Biochemist: The target is bacterial V-type ATP synthase subunit F: MSNKIAFIGDRSTILPFSALGAKVYPIKKDEDLRGFKPSEFVVVFVTEEVRAEKKDFFDRLGEKIVIIPSLKGKKTSQLERVDAAIRRATGRTE

The starting binder is: MSEKEARRAKDQVLLFMLVRTALIERGIKVDADTIRFAKNAIKDLEATGSPSLKKIIRKLKSFLKFLKEEARK

The two are predicted to dock like this:
């Protein structure tokens, strides 16, 4: 995974991706995002909670932002979203 | 592995698959480390012996086939 990919969110959700070469920005509730420069990245994954907390900042980044679920929270649509994304990538209808 | 640990492992694998699918949709190259991760995740989930994981294991195996095809490009 290249250093052109960033993850922003709670430590337990994003930290494993640093082992695969992504830049990770662990952030606690109400913590300021420091040292993050959006121009350095082609895609930025941000947890739903952090995106909601800093909505204006992330919405200005447009297509660069991908919203991901936090592993701390369980959402009923999370499995369905993963299934749909896999189907789109693999071309399968099921 | 405890049932709680199996559920957490499943959730982490699902997150990883979501991320990799988003990268593929954007044309970002999928590398050999992704294939290795998927193979190891399947082994770990099968080792739990949990029948509730059969569906996700099947989906992971299908995704692994897709990753192997992409890697041949």
């Amino acid at each position: 995974m290249s250093n052109k990919i960033a993850f922003i969110g709670d430590r337990s959700t994003i930290l494993p991706f640093s082992a695969l070469g992504a830049k990770v920005y662990p952030i606690k509730k109400d913590e300021d995002l420091r040292g993050f420069k959006p121009s350095e990245f082609v895609v930025v994954f941000v947890t739903e909670e952090v995106r909601a907390e800093k909505k204006d900042f992330f919405d200005r980044l447009g297509e660069k932002i991908v919203i991901i679920p936090s592993l701390k929270g369980k959402k009923t649509s999370q499995l369905e979203r993963v299934d749909a994304a896999i189907r789109r990538a693999t071309g399968r209808t099921e | 592995m405890s049932e709680k640990e199996a559920r957490r492992a499943k959730d982490q694998v699902l997150l990883f698959m979501l991320v990799r699918t988003a990268l593929i949709e954007r044309g970002i190259k999928v590398d050999a480390d992704t294939i290795r991760f998927a193979k190891n995740a399947i082994k770990d989930l099968e080792a739990t012996g949990s029948p509730s994981l059969k569906k996700i294991i099947r989906k992971l195996k299908s995704f692994l086939k897709f990753l192997k095809e992409e890697a041949r490009k």

Structural biologist: All structures and binding effects here are computed predictions, not experimental findings.

Biochemist: The first mutant combines p.Val19Lys and p.Arg20Ala in the binder's first helix. Val19 touches target Phe7, Phe17 and Phe45, and Arg20 touches target Met1. Keep, cut, or indifferent?

Structural biologist: Cut; predicted binding worsens sharply, and no reliable pose emerges. Burying a charge among aromatic rings is probably costly, though losing Arg20 could also contribute.

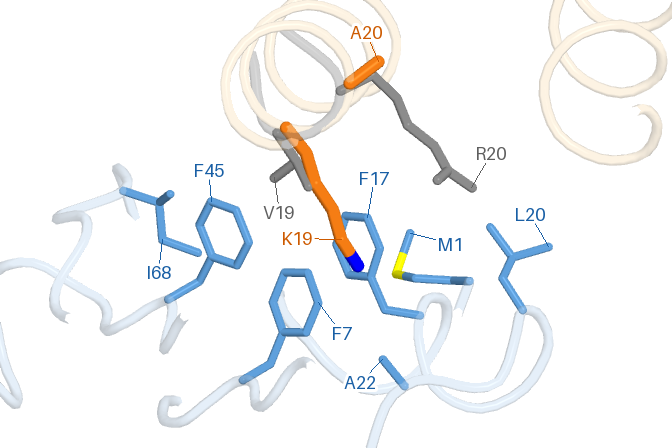
p.Val19Lys and p.Arg20Ala overlaid on the earlier pose, with old side chains gray, new ones orange, and target residues, including Met1, Phe7, Phe17 and Phe45, blue. Here and below, any dashes link polar atoms that lie close in one sampled model; the description keeps to bonds found in a majority of the models.

Biochemist: Ile24, in the same helix, has no stable target contact. Does p.Ile24Val bind more tightly?

Structural biologist: No, about as tightly in the prediction. Valine also makes no lasting contact, which may explain the tolerance, although the pose shifts. The starting sequence remains the working design.

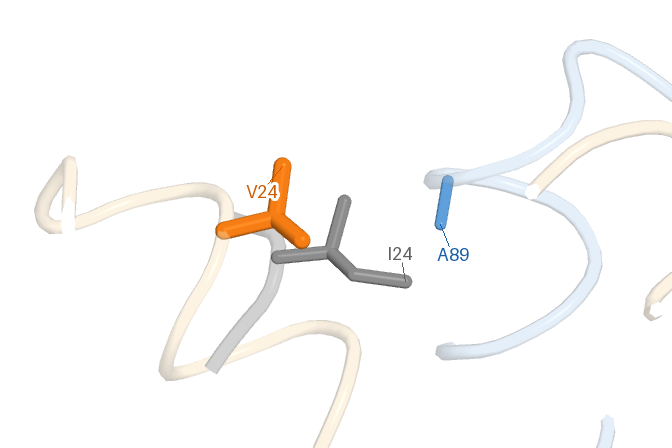
p.Ile24Val beside target Ala89.

Biochemist: Lys10, earlier in that helix, also lacks a steady partner. Is p.Lys10Glu expected to increase affinity?

Structural biologist: Yes, a large increase is expected, and this becomes the working design. Glu10 has no steady partner either. Binder Leu23 gains target Val43 while other contacts disappear, so the contacts don't explain the result. Reversing the charge might improve the overall electrostatics.

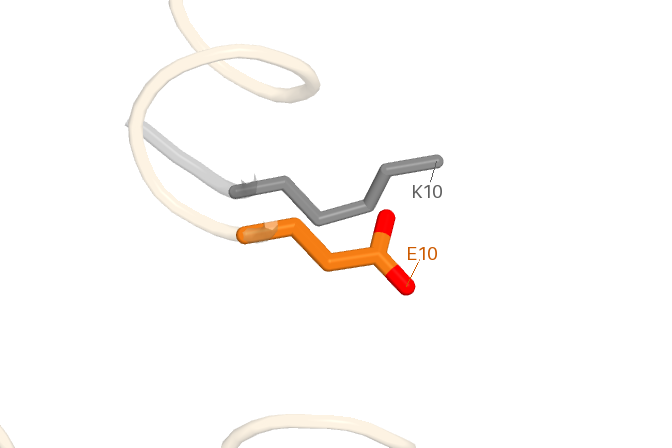
p.Lys10Glu, with no target residue near enough to draw.

Biochemist: Give me a call on p.Val19Trp with p.Asp33Trp. Val19 sits against the target's phenylalanines, while Asp33, in the second helix, has no regular contact.

Structural biologist: Cut; modelled binding is far worse. Trp19 retains the phenylalanines and reaches target Leu20, while Trp33 grazes target Ala19 and Leu20. Binder Met17 loses target Ile86. The added bulk may disturb the fit, but either swap could be responsible.

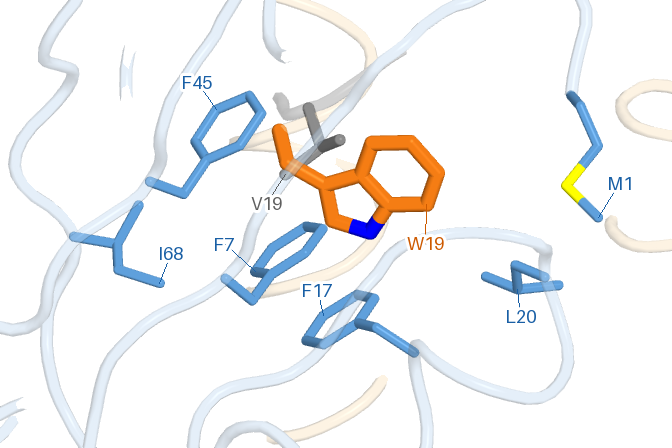
p.Val19Trp among target Phe7, Phe17, Leu20 and Phe45.

Biochemist: Gln12, in the first helix, just brushes target Leu71. Does p.Gln12Glu tighten binding?

Structural biologist: No, predicted binding is about level, so Gln12 stays. Glu12 rests against target Leu71 in a shifted pose. Contacts gained and lost elsewhere may offset one another.

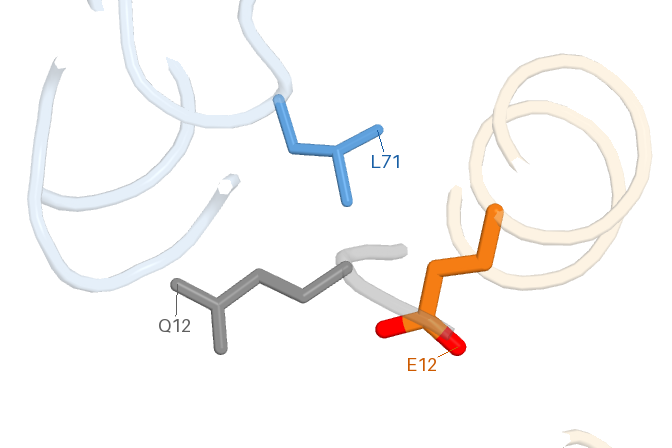
p.Gln12Glu near target Leu71, with the old binder overlaid on the new pose.

Biochemist: Arg26, late in the first helix, lies against target Val43 and Val66. Should p.Arg26Ile raise affinity?

Structural biologist: No; a large decrease is expected. Ile26 holds target Val43 but misses Val66, and binder Leu23 loses that same Val43. A short, branched side chain probably cannot replace arginine's reach, and the positive charge may matter too.

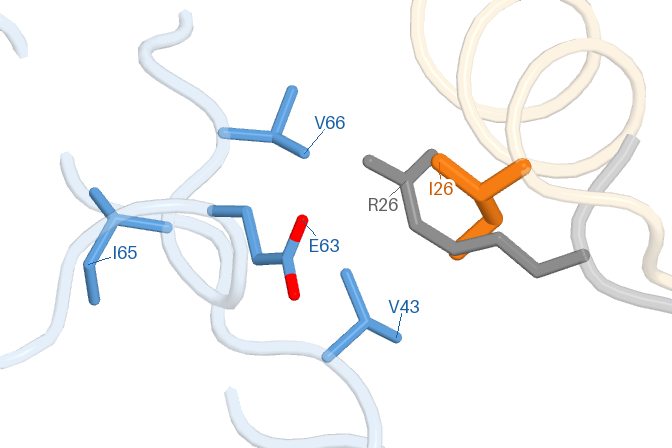
p.Arg26Ile with target Val43, Glu63 and Val66.

Biochemist: What's your call on p.Val19Ala with p.Glu25Tyr? Val19 meets the target's phenylalanines, and Glu25, on the same helix, skims target Arg88.

Structural biologist: Cut; computed binding falls steeply. Ala19 keeps target Phe7 and Phe45 but loses Phe17, and Tyr25 finds no stable partner. Alanine may underfill the pocket. Valine seems well matched there, although every replacement has come with a second swap.

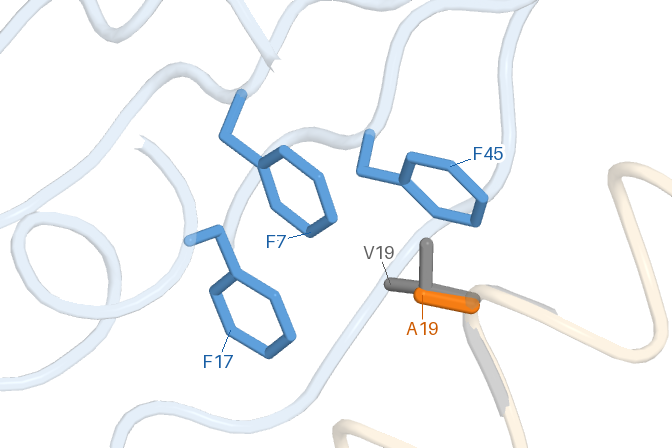
p.Val19Ala by target Phe7, Phe17 and Phe45, with the old binder overlaid on the new pose.

Biochemist: Leu15, in the first helix, contacts target Phe17, Ile68 and Leu71, and Arg26 spans target Val43 and Val66. Does p.Leu15Glu with p.Arg26Leu bind more tightly?

Structural biologist: No, far less tightly by prediction, and the model settles on no dependable pose. Both swaps are plausible causes: glutamate brings charge into a greasy patch, and leucine gives up arginine's length and charge.

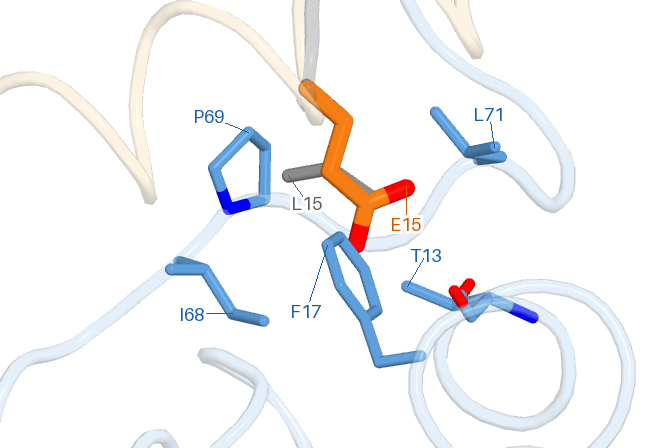
p.Leu15Glu overlaid on the earlier pose, near target Phe17, Ile68 and Leu71.

Biochemist: In the third helix, Ser62 has no persistent contact, and Phe66 covers target Ala89 and Thr90. Is p.Ser62Pro with p.Phe66Leu expected to increase affinity?

Structural biologist: No; a large drop is expected. Pro62 grazes target Arg92, Leu66 retains only target Thr90, and binder Lys59 loses its salt bridge to target Asp83. Proline may distort the helix, and leucine offers less surface; their effects can't be separated.

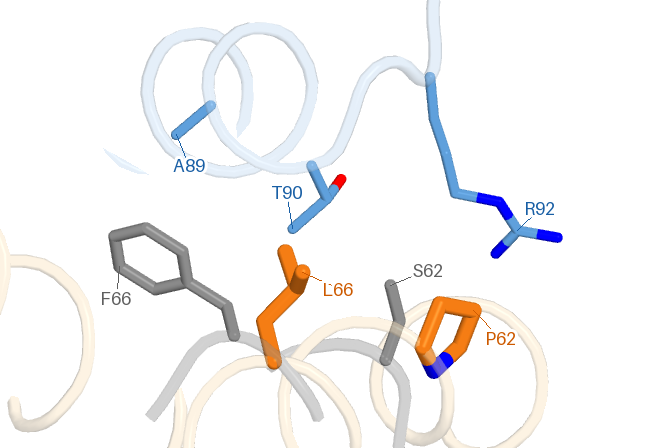
p.Ser62Pro and p.Phe66Leu beside target Ala89, Thr90 and Arg92.

Biochemist: Keep, cut, or indifferent on p.Leu15Tyr with p.Phe16Tyr? Leu15 occupies the target's Phe17, Ile68 and Leu71 patch, and neighbouring Phe16 touches target Leu20.

Structural biologist: Cut; predicted binding is much weaker. Tyr15 trades target Ile68 for Thr13 and Pro69, hydrogen-bonding to the latter's backbone. Tyr16 loses steady contact, and binder Leu18 loses target Pro69. The new hydrogen bond apparently doesn't compensate for the disturbed packing.

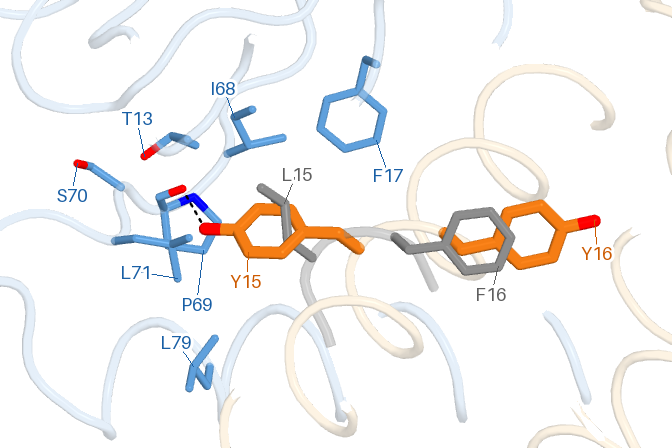
p.Leu15Tyr and p.Phe16Tyr with target Thr13, Phe17, Pro69 and Leu71.

Biochemist: Met17, in the first helix, leans on target Ile86, and Asp31, in the following loop, hydrogen-bonds to target Met1's backbone. Does p.Met17Trp with p.Asp31Ile bind more tightly?

Structural biologist: No, much less tightly in the model. Trp17 touches target Val82 as well as Ile86, but Ile31 makes no stable contact, and binder Leu18, Leu23 and Phe66 all shed contacts. Crowding or the missing hydrogen bond could be responsible.

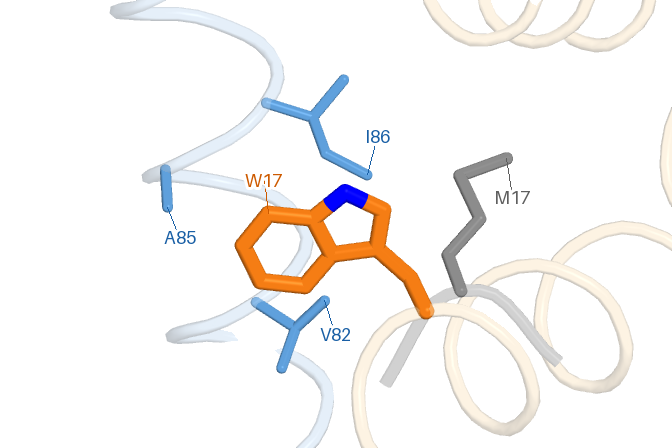
p.Met17Trp against target Val82, Ala85 and Ile86.

Biochemist: Ala22, in the first helix, touches target Phe45. Would you expect p.Ala22Val to raise affinity?

Structural biologist: No; little change is expected, and it isn't carried forward. Val22 adds target Val66, suggesting room for a larger side chain, but contacts lost by binder Leu18 and Phe66 may cancel the benefit.

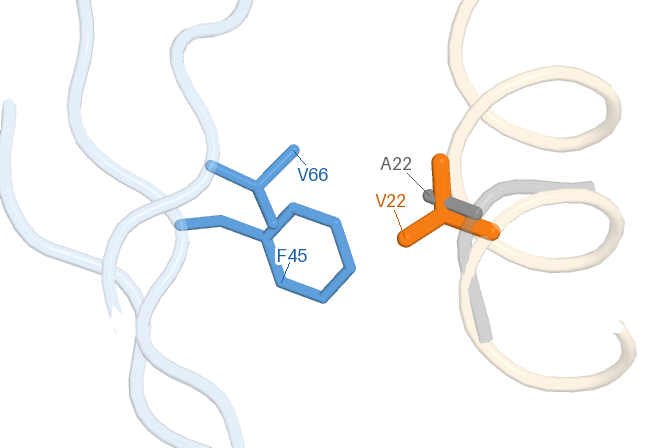
p.Ala22Val beside target Phe45 and Val66.

Biochemist: Give me a call on p.Leu14Met with p.Arg26Lys. Leu14, in the first helix, meets target Leu79 and Val82; Arg26 meets target Val43 and Val66.

Structural biologist: Indifferent; predicted binding is roughly flat, so the working design stands. The pose shifts and Met14 loses steady contact. Lys26 keeps both target valines and hydrogen-bonds to target Glu63's backbone. That fits a preference for a long, positive residue at 26, though the swaps could mask each other.

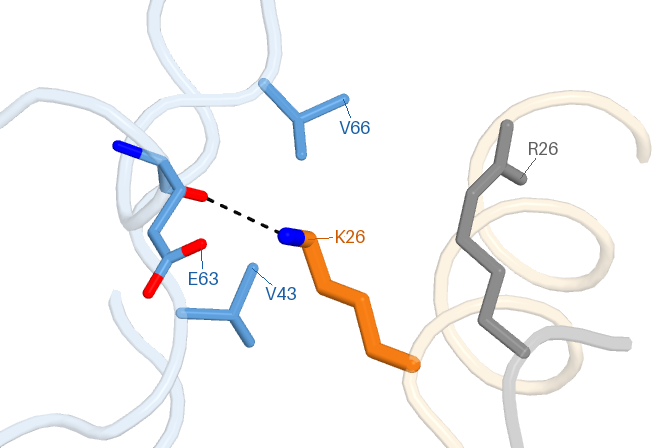
p.Arg26Lys near target Val43, Glu63 and Val66, with the old binder overlaid on the new pose.

Biochemist: Leu18, midway along the first helix, nestles against target Pro69 and Val82. Does p.Leu18Asn bind more tightly?

Structural biologist: No, the prediction is far weaker binding. Asn18 leaves both partners, touching target Gln78 and hydrogen-bonding to target Arg81 instead. Binder Met17 and Phe37 also lose hydrophobic contacts. A polar amide seems a poor substitute for leucine on this nonpolar surface.

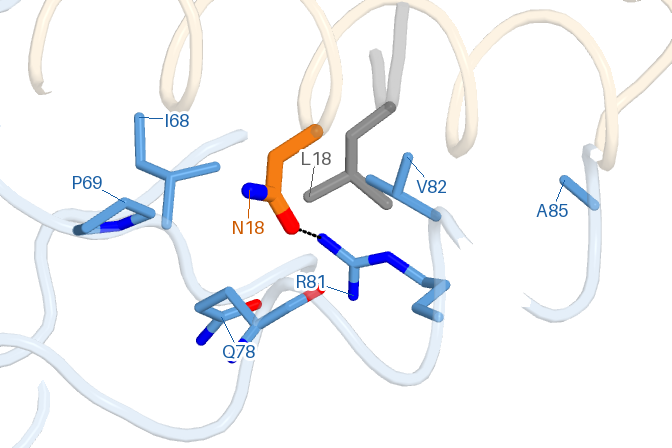
p.Leu18Asn among target Pro69, Gln78, Arg81 and Val82.

Biochemist: Is p.Leu15Ile with p.Ala22Lys expected to increase affinity? Leu15 touches target Phe17, Ile68 and Leu71, and Ala22 touches target Phe45.

Structural biologist: Yes, an increase is expected, and both swaps join Glu10 in the working design. Ile15 keeps target Phe17 and Leu71 and exchanges Ile68 for Pro69 and Ser70, perhaps fitting that loop better while staying nonpolar. Lys22 lies against target Phe45 and Val66, presumably using its hydrocarbon stem. Val22 reached Val66 without a predicted gain, so that contact alone is an unlikely explanation. Neither swap can take sole credit.

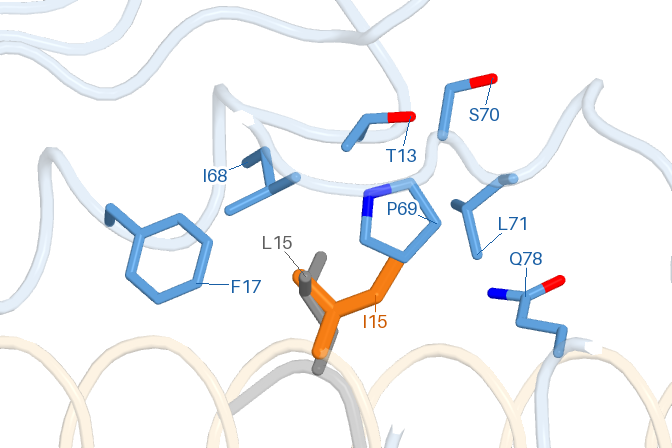
p.Leu15Ile with target Phe17, Pro69, Ser70 and Leu71.

Biochemist: Glu25 now lightly touches target Ala89. Keep, cut, or indifferent on p.Glu25Lys?

Structural biologist: Indifferent; modelled binding hardly moves, so Glu25 stays. Lys25 settles against target Ala89, while binder Leu14 loses target Val82. This apparently peripheral position seems to accept either charge.

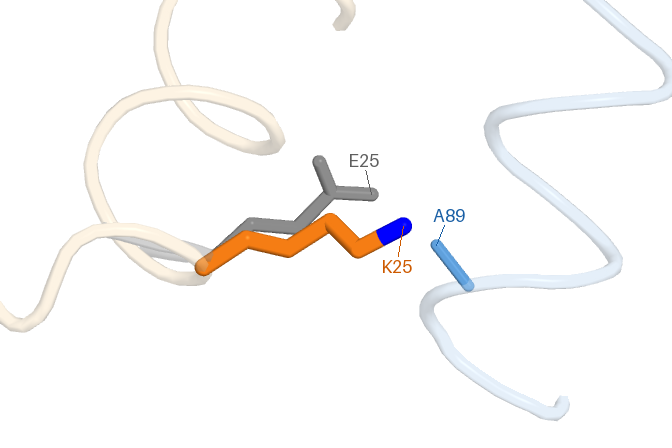
p.Glu25Lys beside target Ala89.

Biochemist: Which design is best overall?

Structural biologist: The one carrying p.Lys10Glu, p.Leu15Ile and p.Ala22Lys, with a confidently modelled interface and far better predicted binding than the start: MSEKEARRAEDQVLIFMLVRTKLIERGIKVDADTIRFAKNAIKDLEATGSPSLKKIIRKLKSFLKFLKEEARK

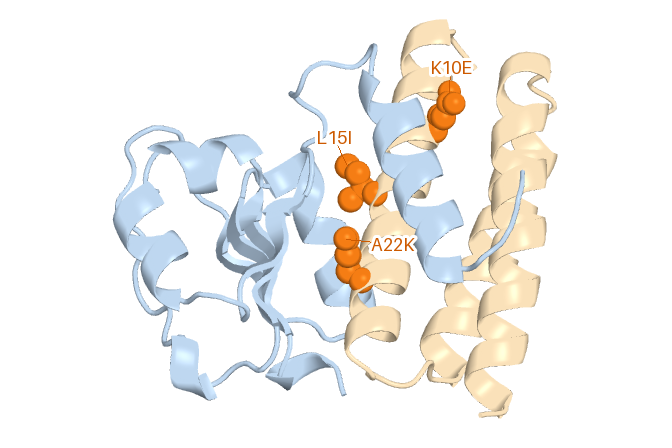
The final complex, with the target pale blue, the binder pale orange and side chains that differ from the start as orange spheres.

Biochemist: What does this target want from a binder?

Structural biologist: The predictions favor a first helix lined with medium-sized nonpolar side chains. Binder Val19 meets target Phe7, Phe17 and Phe45, and Leu23 covers target Ile5, Val43 and Phe45. Ile15 and Leu18 lie against the target loop around Pro69, while Leu14, Met17 and Leu18 engage the target helix bearing Val82 and Ile86.

Around that core, they favor a long, positive residue at binder position 26, lysine at 22 together with Ile15, and glutamate at 10 despite its lack of steady contact. Binder Asp11 and Lys59 form salt bridges with target Lys75 and Asp83, respectively, while binder Phe37 and Phe66 rest on target Leu20 and Thr90.

The clearest swaps to avoid are asparagine at binder position 18 and isoleucine at 26. Paired swaps also caution, less conclusively, against charge at 15 or 19, bulky aromatics at 15, 17 or 19, alanine at 19, and proline in the third helix. In these predictions, a new hydrogen bond does not make up for lost hydrophobic fit.